# Fitting a helical minibinder to a fibronectin type-III domain of Sevenless

An exposed beta sheet poses an awkward chemical problem. Greasy, polar and charged side chains sit close together, so a binder has to cover the nonpolar ones without stranding the others away from water. Here the strands and their neighboring loops belong to a fibronectin type-III domain of the Drosophila melanogaster protein Sevenless, and the binder is a helical miniprotein of 83 residues.

Target sequence: APVIEHLMGLDDSHLAVHWHPGRFTNGPIEGYRLRLSSSEGNATSEQLVPAGRGSYIFSQLQAGTNYTLALSMINKQGEGPVAKGFVQTHSARN

Starting binder: LSKYQRKYYRIVTKMYNVFEKAIKIVEKKSDKGMQLLFKLVDDFAVKKVWGQKGFSKKIVEKLIKEVEKYEKEVESIVEKYGN

Co-folded model of the target and the binder:
């Protein structure tokens, strides 16, 4: 599974995640799947990013909201194990 | 949230959009160009996003100048490897 190095709320509508591919893979990595879901609803988003990328910023998020990130590596044989992270956006106050 | 924290991360987000556009131009055209772009993204994230503590007008002004440098490097990579 990938290793999430940082998962943090940046402001009331953005979250940042930084990761690396994990300790060992024998096959070529084609990319990563990032799934972000809200604990307050059933809204989910899915983002596919290319191999070699280790960071992403989610935008247009709800303020003061708890999110779960599911991050996995993708290769030709399919999706690898999922790393999960939990994070909250800042409140809209101010 | 201070206005400088929001401004800081708005600028960070714009830089990531620049990275994404460059990646789209270079992908499937040059493995080396992609490696260089990913190295820049990682360097920016380490130095400007997750290592950042404190926010002020001076810190935002410094970020603006540093983003200009990253944008020039991205432009160079796209020009060399995006054709």

Every structure and binding effect described here is inferred by computation, and none is measured. Each candidate is made from the best design so far, called the template, and compared with it.

## Y9I

Binder residue Y9, on helix 1, rests against the target's L10, and the first candidate swaps it for isoleucine. Bearing Y9I, the binder is predicted to bind less strongly, so tyrosine stays.

No reliable bound arrangement emerges, leaving no new contacts to read. Isoleucine is hydrophobic, but its shorter, branched shape may be a poor substitute for a flat ring.

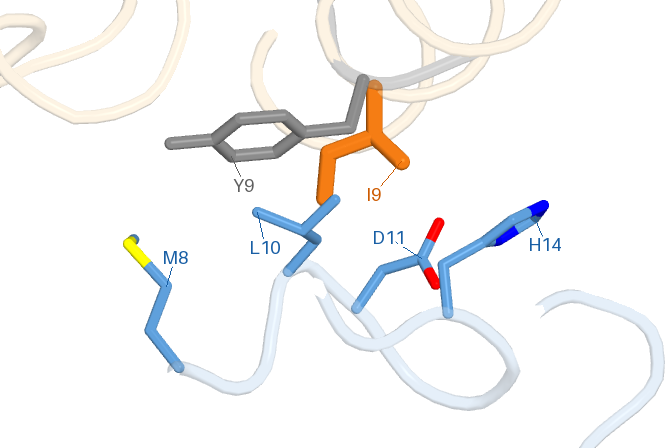
Y9I overlaid on the template's pose near target M8, L10, D11 and H14, with the old side chain gray, the new one orange and target residues blue. The close-ups each come from a single predicted structure, whose polar contacts are dashed; only those that persist from model to model count as bonds in the text.

## Y9E

The same tyrosine, with its contact to target L10, now becomes glutamate. As a result of Y9E, predicted affinity decreases, and the change is dropped.

Again the binder's placement is uncertain. A carboxylate is plausibly an unwelcome neighbor for leucine, especially with the target's acidic D11 nearby.

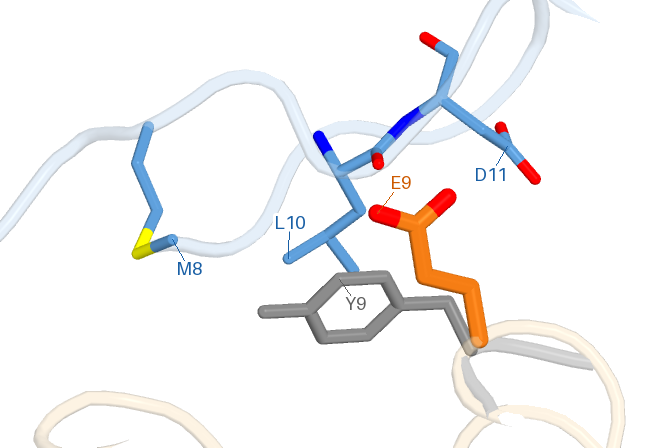
Y9E overlaid on the template's pose beside target M8, L10 and D11.

## L1A

In the binder's opening loop, L1 touches target D11, D12 and H90, while its backbone hydrogen-bonds to target N94. This candidate trims it to alanine. Set against the template, the L1A variant binds more weakly in the prediction, so leucine remains.

The complex is too uncertain to interpret. Alanine can still make backbone hydrogen bonds, which suggests that the leucine side chain is what is missed.

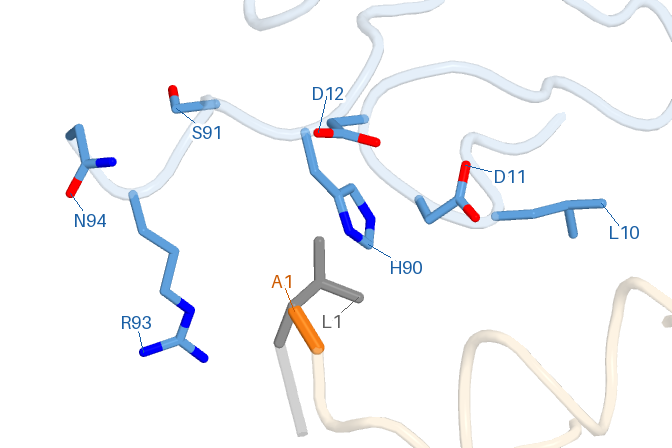
L1A with nearby target residues, including D11, D12, H90 and N94.

## Y16H and E20Y

Two helix 1 residues change together. Y16, which hydrogen-bonds to target S55 and lies against S55 and I57, becomes histidine. E20, which forms a salt bridge with target R53, becomes tyrosine. With both applied, binding is predicted to be reduced, and neither is kept.

No dependable pose results. The pair shrinks a ring and removes a charge, and either could be responsible.

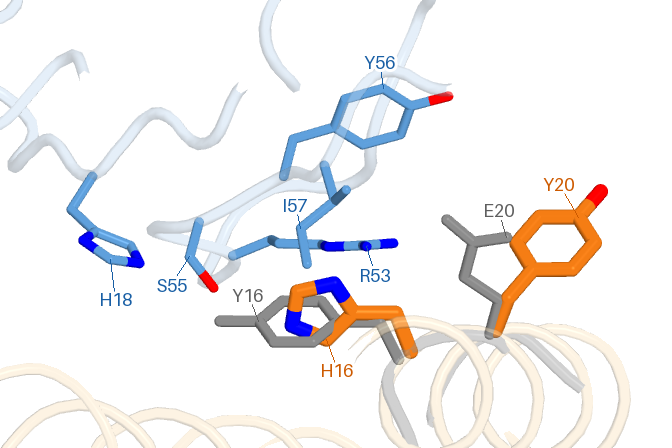
Y16H and E20Y overlaid on the template's pose near target R53, S55, Y56 and I57.

## Y9F and F38H

Y9, beside target L10, loses its hydroxyl to become phenylalanine. Meanwhile F38 on helix 2, which covers the target loop from P50 to R53, becomes histidine. The computed consequence for complex formation is a loss, and the template stands.

This candidate also lacks a trustworthy placement. Histidine may be too polar for the loop, or the hydroxyl may matter, but the pairing cannot separate these explanations.

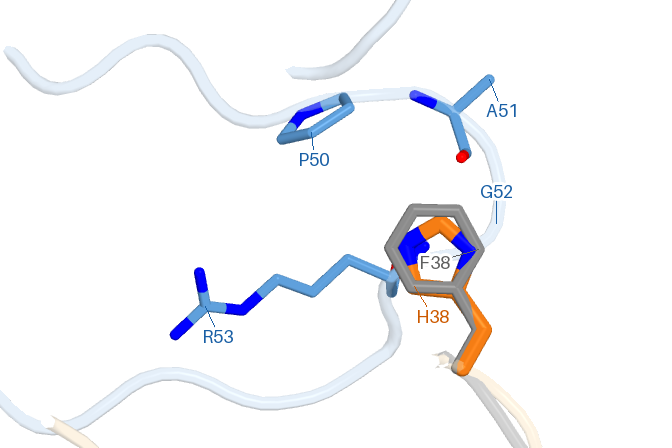
F38H overlaid on the template's pose beside target P50, A51, G52 and R53.

## A45I

A45 on helix 2 only grazes target S55, and this candidate enlarges it to isoleucine. Bearing A45I, the binder is predicted to bind far more strongly, and it becomes the template.

I45 settles against target S55 and I57, probably filling space that a methyl group leaves empty. Binder Y16 also adjusts, trading its hydrogen bond to target S55 for bonds to R53 and the I57 backbone, and leaning on Y56. Binder Q5 loses its hydrogen bond to the target L10 backbone, and binder F38 loses touch with target A51, both apparently affordable costs.

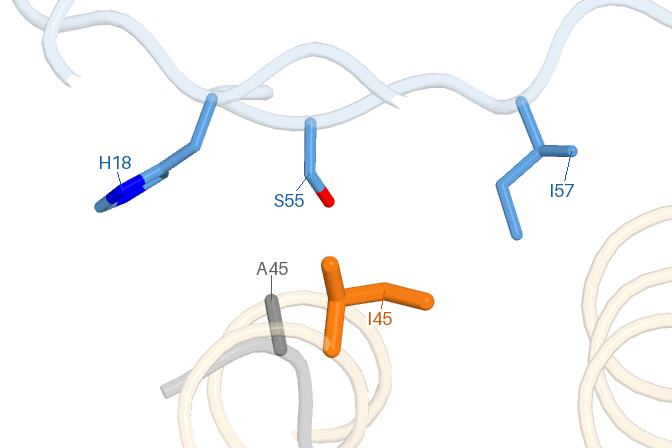
A45I with target H18, S55 and I57.

## W50F

In the new template, W50 on helix 2 spreads across the target strand residues H6, L7, M8, A16, V17 and H18. Here it becomes phenylalanine. As a result, modelled affinity increases, and W50F is carried forward.

The smaller ring touches the same residues. Elsewhere, binder M34 meets target P50, while binder V49 leaves target M8. Phenylalanine may fit this patch more comfortably, though the contacts do not settle why.

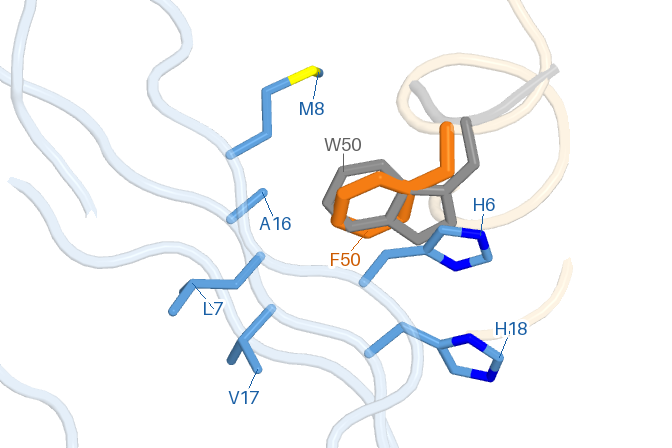
W50F among target H6, L7, M8, A16, V17 and H18.

## E20W

E20, the binder's salt-bridge partner for target R53, now changes alone, to tryptophan. Compared with the template, this variant is expected to bind more weakly, so glutamate stays.

W20 finds no lasting partner on the target. Binder D42 comes against target R53, and binder M34 parts from target P50. Although aromatic rings can stack on arginine, this position seems to prefer an opposite charge, consistent with the earlier candidate containing E20Y.

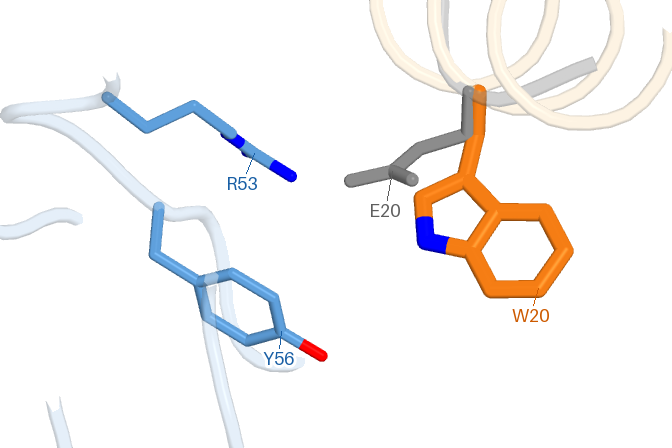
E20W with target R53 and Y56.

## Q5E

Q5 on helix 1, which no longer makes a persistent target contact, becomes glutamate. With Q5E applied, predicted binding is roughly maintained, and the template keeps glutamine.

E5 is similarly unengaged, so its charge probably remains in water.

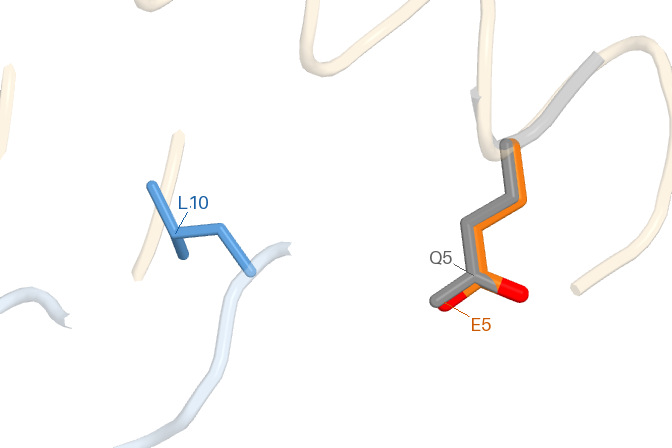
Q5E near target L10.

## I45N

Binder I45, seated against target S55 and I57, becomes asparagine. The predicted consequence for binding is a large loss, and isoleucine is retained.

The binder can no longer be placed with confidence. Asparagine is close to isoleucine in size but polar. Taken with the alanine result, this suggests that the position needs both bulk and hydrophobicity.

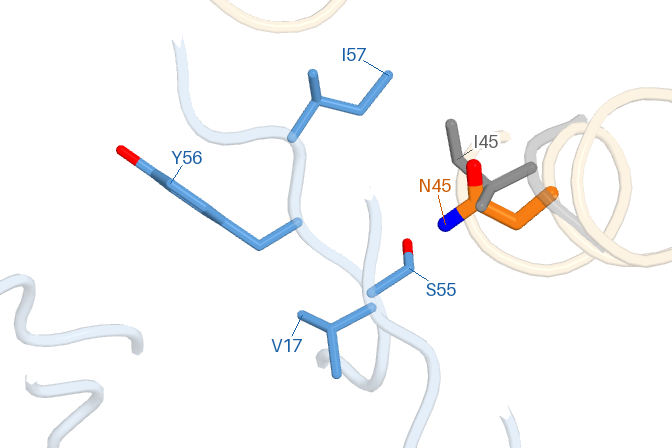
I45N overlaid on the template's pose near target V17, S55, Y56 and I57.

## T13I and V41L

T13 on helix 1, which touches target H14, becomes isoleucine, while V41 on helix 2, which just brushes target S55, becomes leucine. Bearing both substitutions, the binder is computed to bind more strongly, and this candidate takes over as the template.

I13 keeps the H14 contact, and the longer L41 now presses against S55. Binder D42 gains contact with target H18 and gives up a hydrogen bond to the target G54 backbone. Fuller nonpolar packing is a reasonable explanation, but neither change can claim the credit alone.

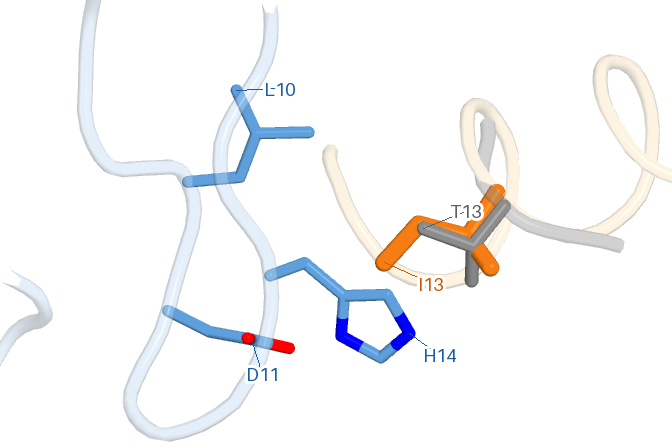
T13I with target L10, D11 and H14.

## K62E

K62 sits on helix 3 without any regular target contact, and glutamate reverses its charge. The K62E variant and the template are predicted to bind about equally, so lysine stays.

E62 also leaves the target alone, and is presumably too distant for its charge to matter.

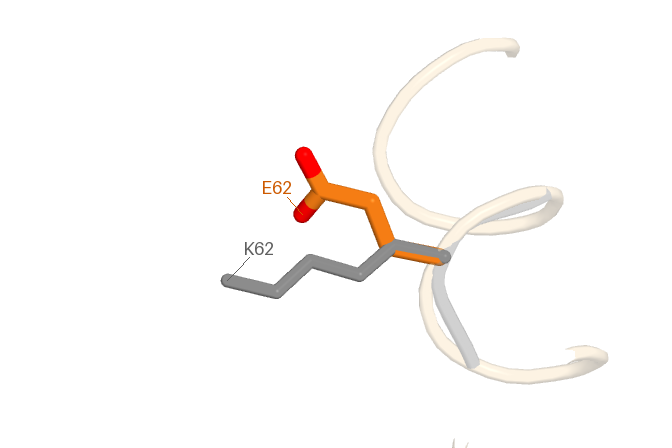
K62E, with no target residue close enough to be drawn.

## F38V and L41D

Binder F38, lying over target P50, G52 and R53, becomes valine, and binder L41, against target S55, becomes aspartate. With both applied, modelled binding is greatly reduced, and the pair is discarded.

V38 still reaches G52 and R53 but misses P50, while D41 forms a salt bridge with R53. Binder V49 regains target M8, but binder Q35 loses its hydrogen bond to the target A51 backbone, and binder D42 leaves target H18. The new salt bridge apparently cannot repay the lost packing, though each change's share is unknown.

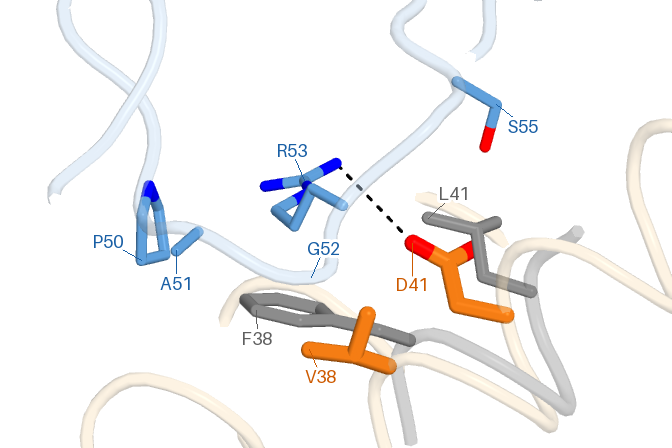
F38V and L41D with target P50, A51, G52, R53 and S55.

## F38D

Now F38 alone changes, putting aspartate where the ring meets target P50, G52 and R53. The computed effect on binding is a loss, so phenylalanine remains.

D38 touches G52 and R53 without forming a salt bridge. Both it and binder M34 lose target P50, the bond from binder Q35 to target A51 disappears, and binder L41 shifts from target S55 to R53. A large nonpolar ring probably supports the contacts around this loop, a reading that also fits the histidine and valine candidates.

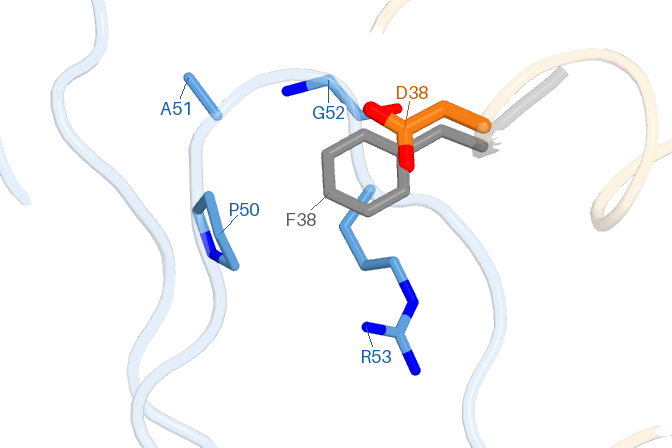
F38D beside target P50, A51, G52 and R53.

## R6M

R6 on helix 1 lies against target R93, bringing positive charges close together. This candidate substitutes neutral methionine. Bearing R6M, the binder is predicted to bind with essentially unchanged strength, and the change is not adopted.

M6 hardly reaches R93. Relief from repulsion may be offset by lost packing, or the contact may simply matter little.

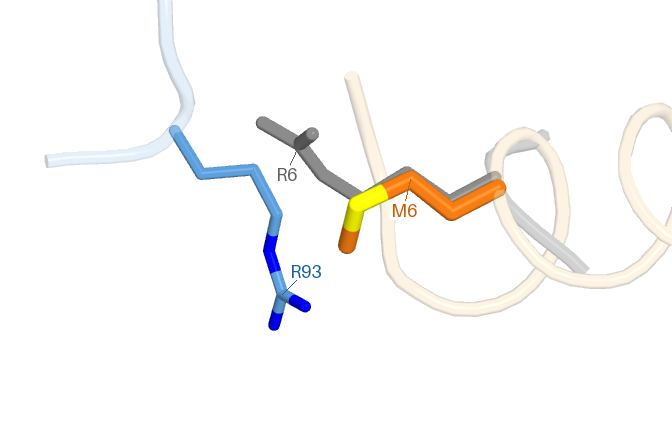
R6M next to target R93.

## I13V

Binder I13, resting on target H14, is shortened by one carbon to valine. After I13V, predicted affinity holds about level, and the template keeps isoleucine.

V13 still touches H14, so the extra carbon seems dispensable.

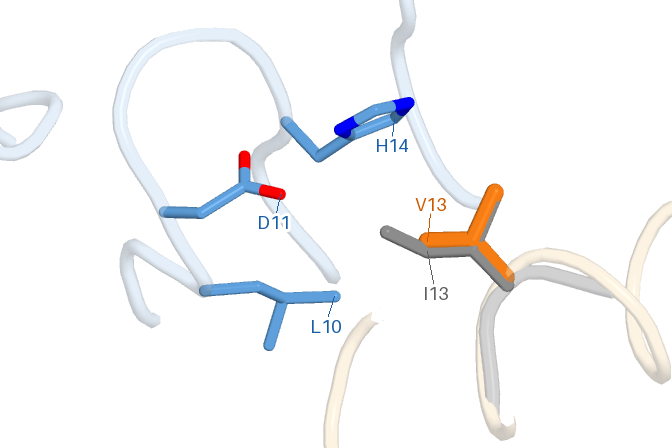
I13V with target L10, D11 and H14.

## The design with T13I, V41L, A45I and W50F

The best design overall carries these four changes. It is predicted to bind far better than the start, and its interface is modelled with confidence.

Final binder: LSKYQRKYYRIVIKMYNVFEKAIKIVEKKSDKGMQLLFKLLDDFIVKKVFGQKGFSKKIVEKLIKEVEKYEKEVESIVEKYGN

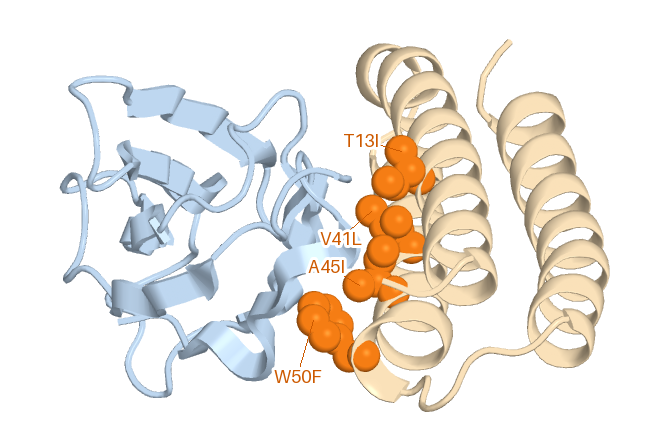
The whole final complex, with the target pale blue, the binder pale orange and the side chains that differ from the start as orange spheres.

## What this target wants

The predictions favor a hydrophobic face on binder helix 2. The clearest case is isoleucine at 45, against target S55 and I57. Phenylalanine at 50 suits the strand patch around target M8 and H18 better than tryptophan, and phenylalanine at 38 covers the target's P50 loop. Leucine at 41 and isoleucine at 13 are favored as a pair, with valine serving about as well at 13.

Elsewhere on the binder, the predictions favor keeping leucine at 1, tyrosine at 9 against target L10, and glutamate at 20 opposite target R53. Tyrosine at 16 offers both packing and hydrogen bonds, although it is never changed alone. Positions 5, 6 and 62 tolerate the charge changes tried.

The changes to avoid, by these predictions, are making position 45 small or polar, giving up the rings at 9 and 38, replacing the salt bridge at 20 with aromatic bulk, and trading nonpolar packing for an acid merely because a target arginine is nearby.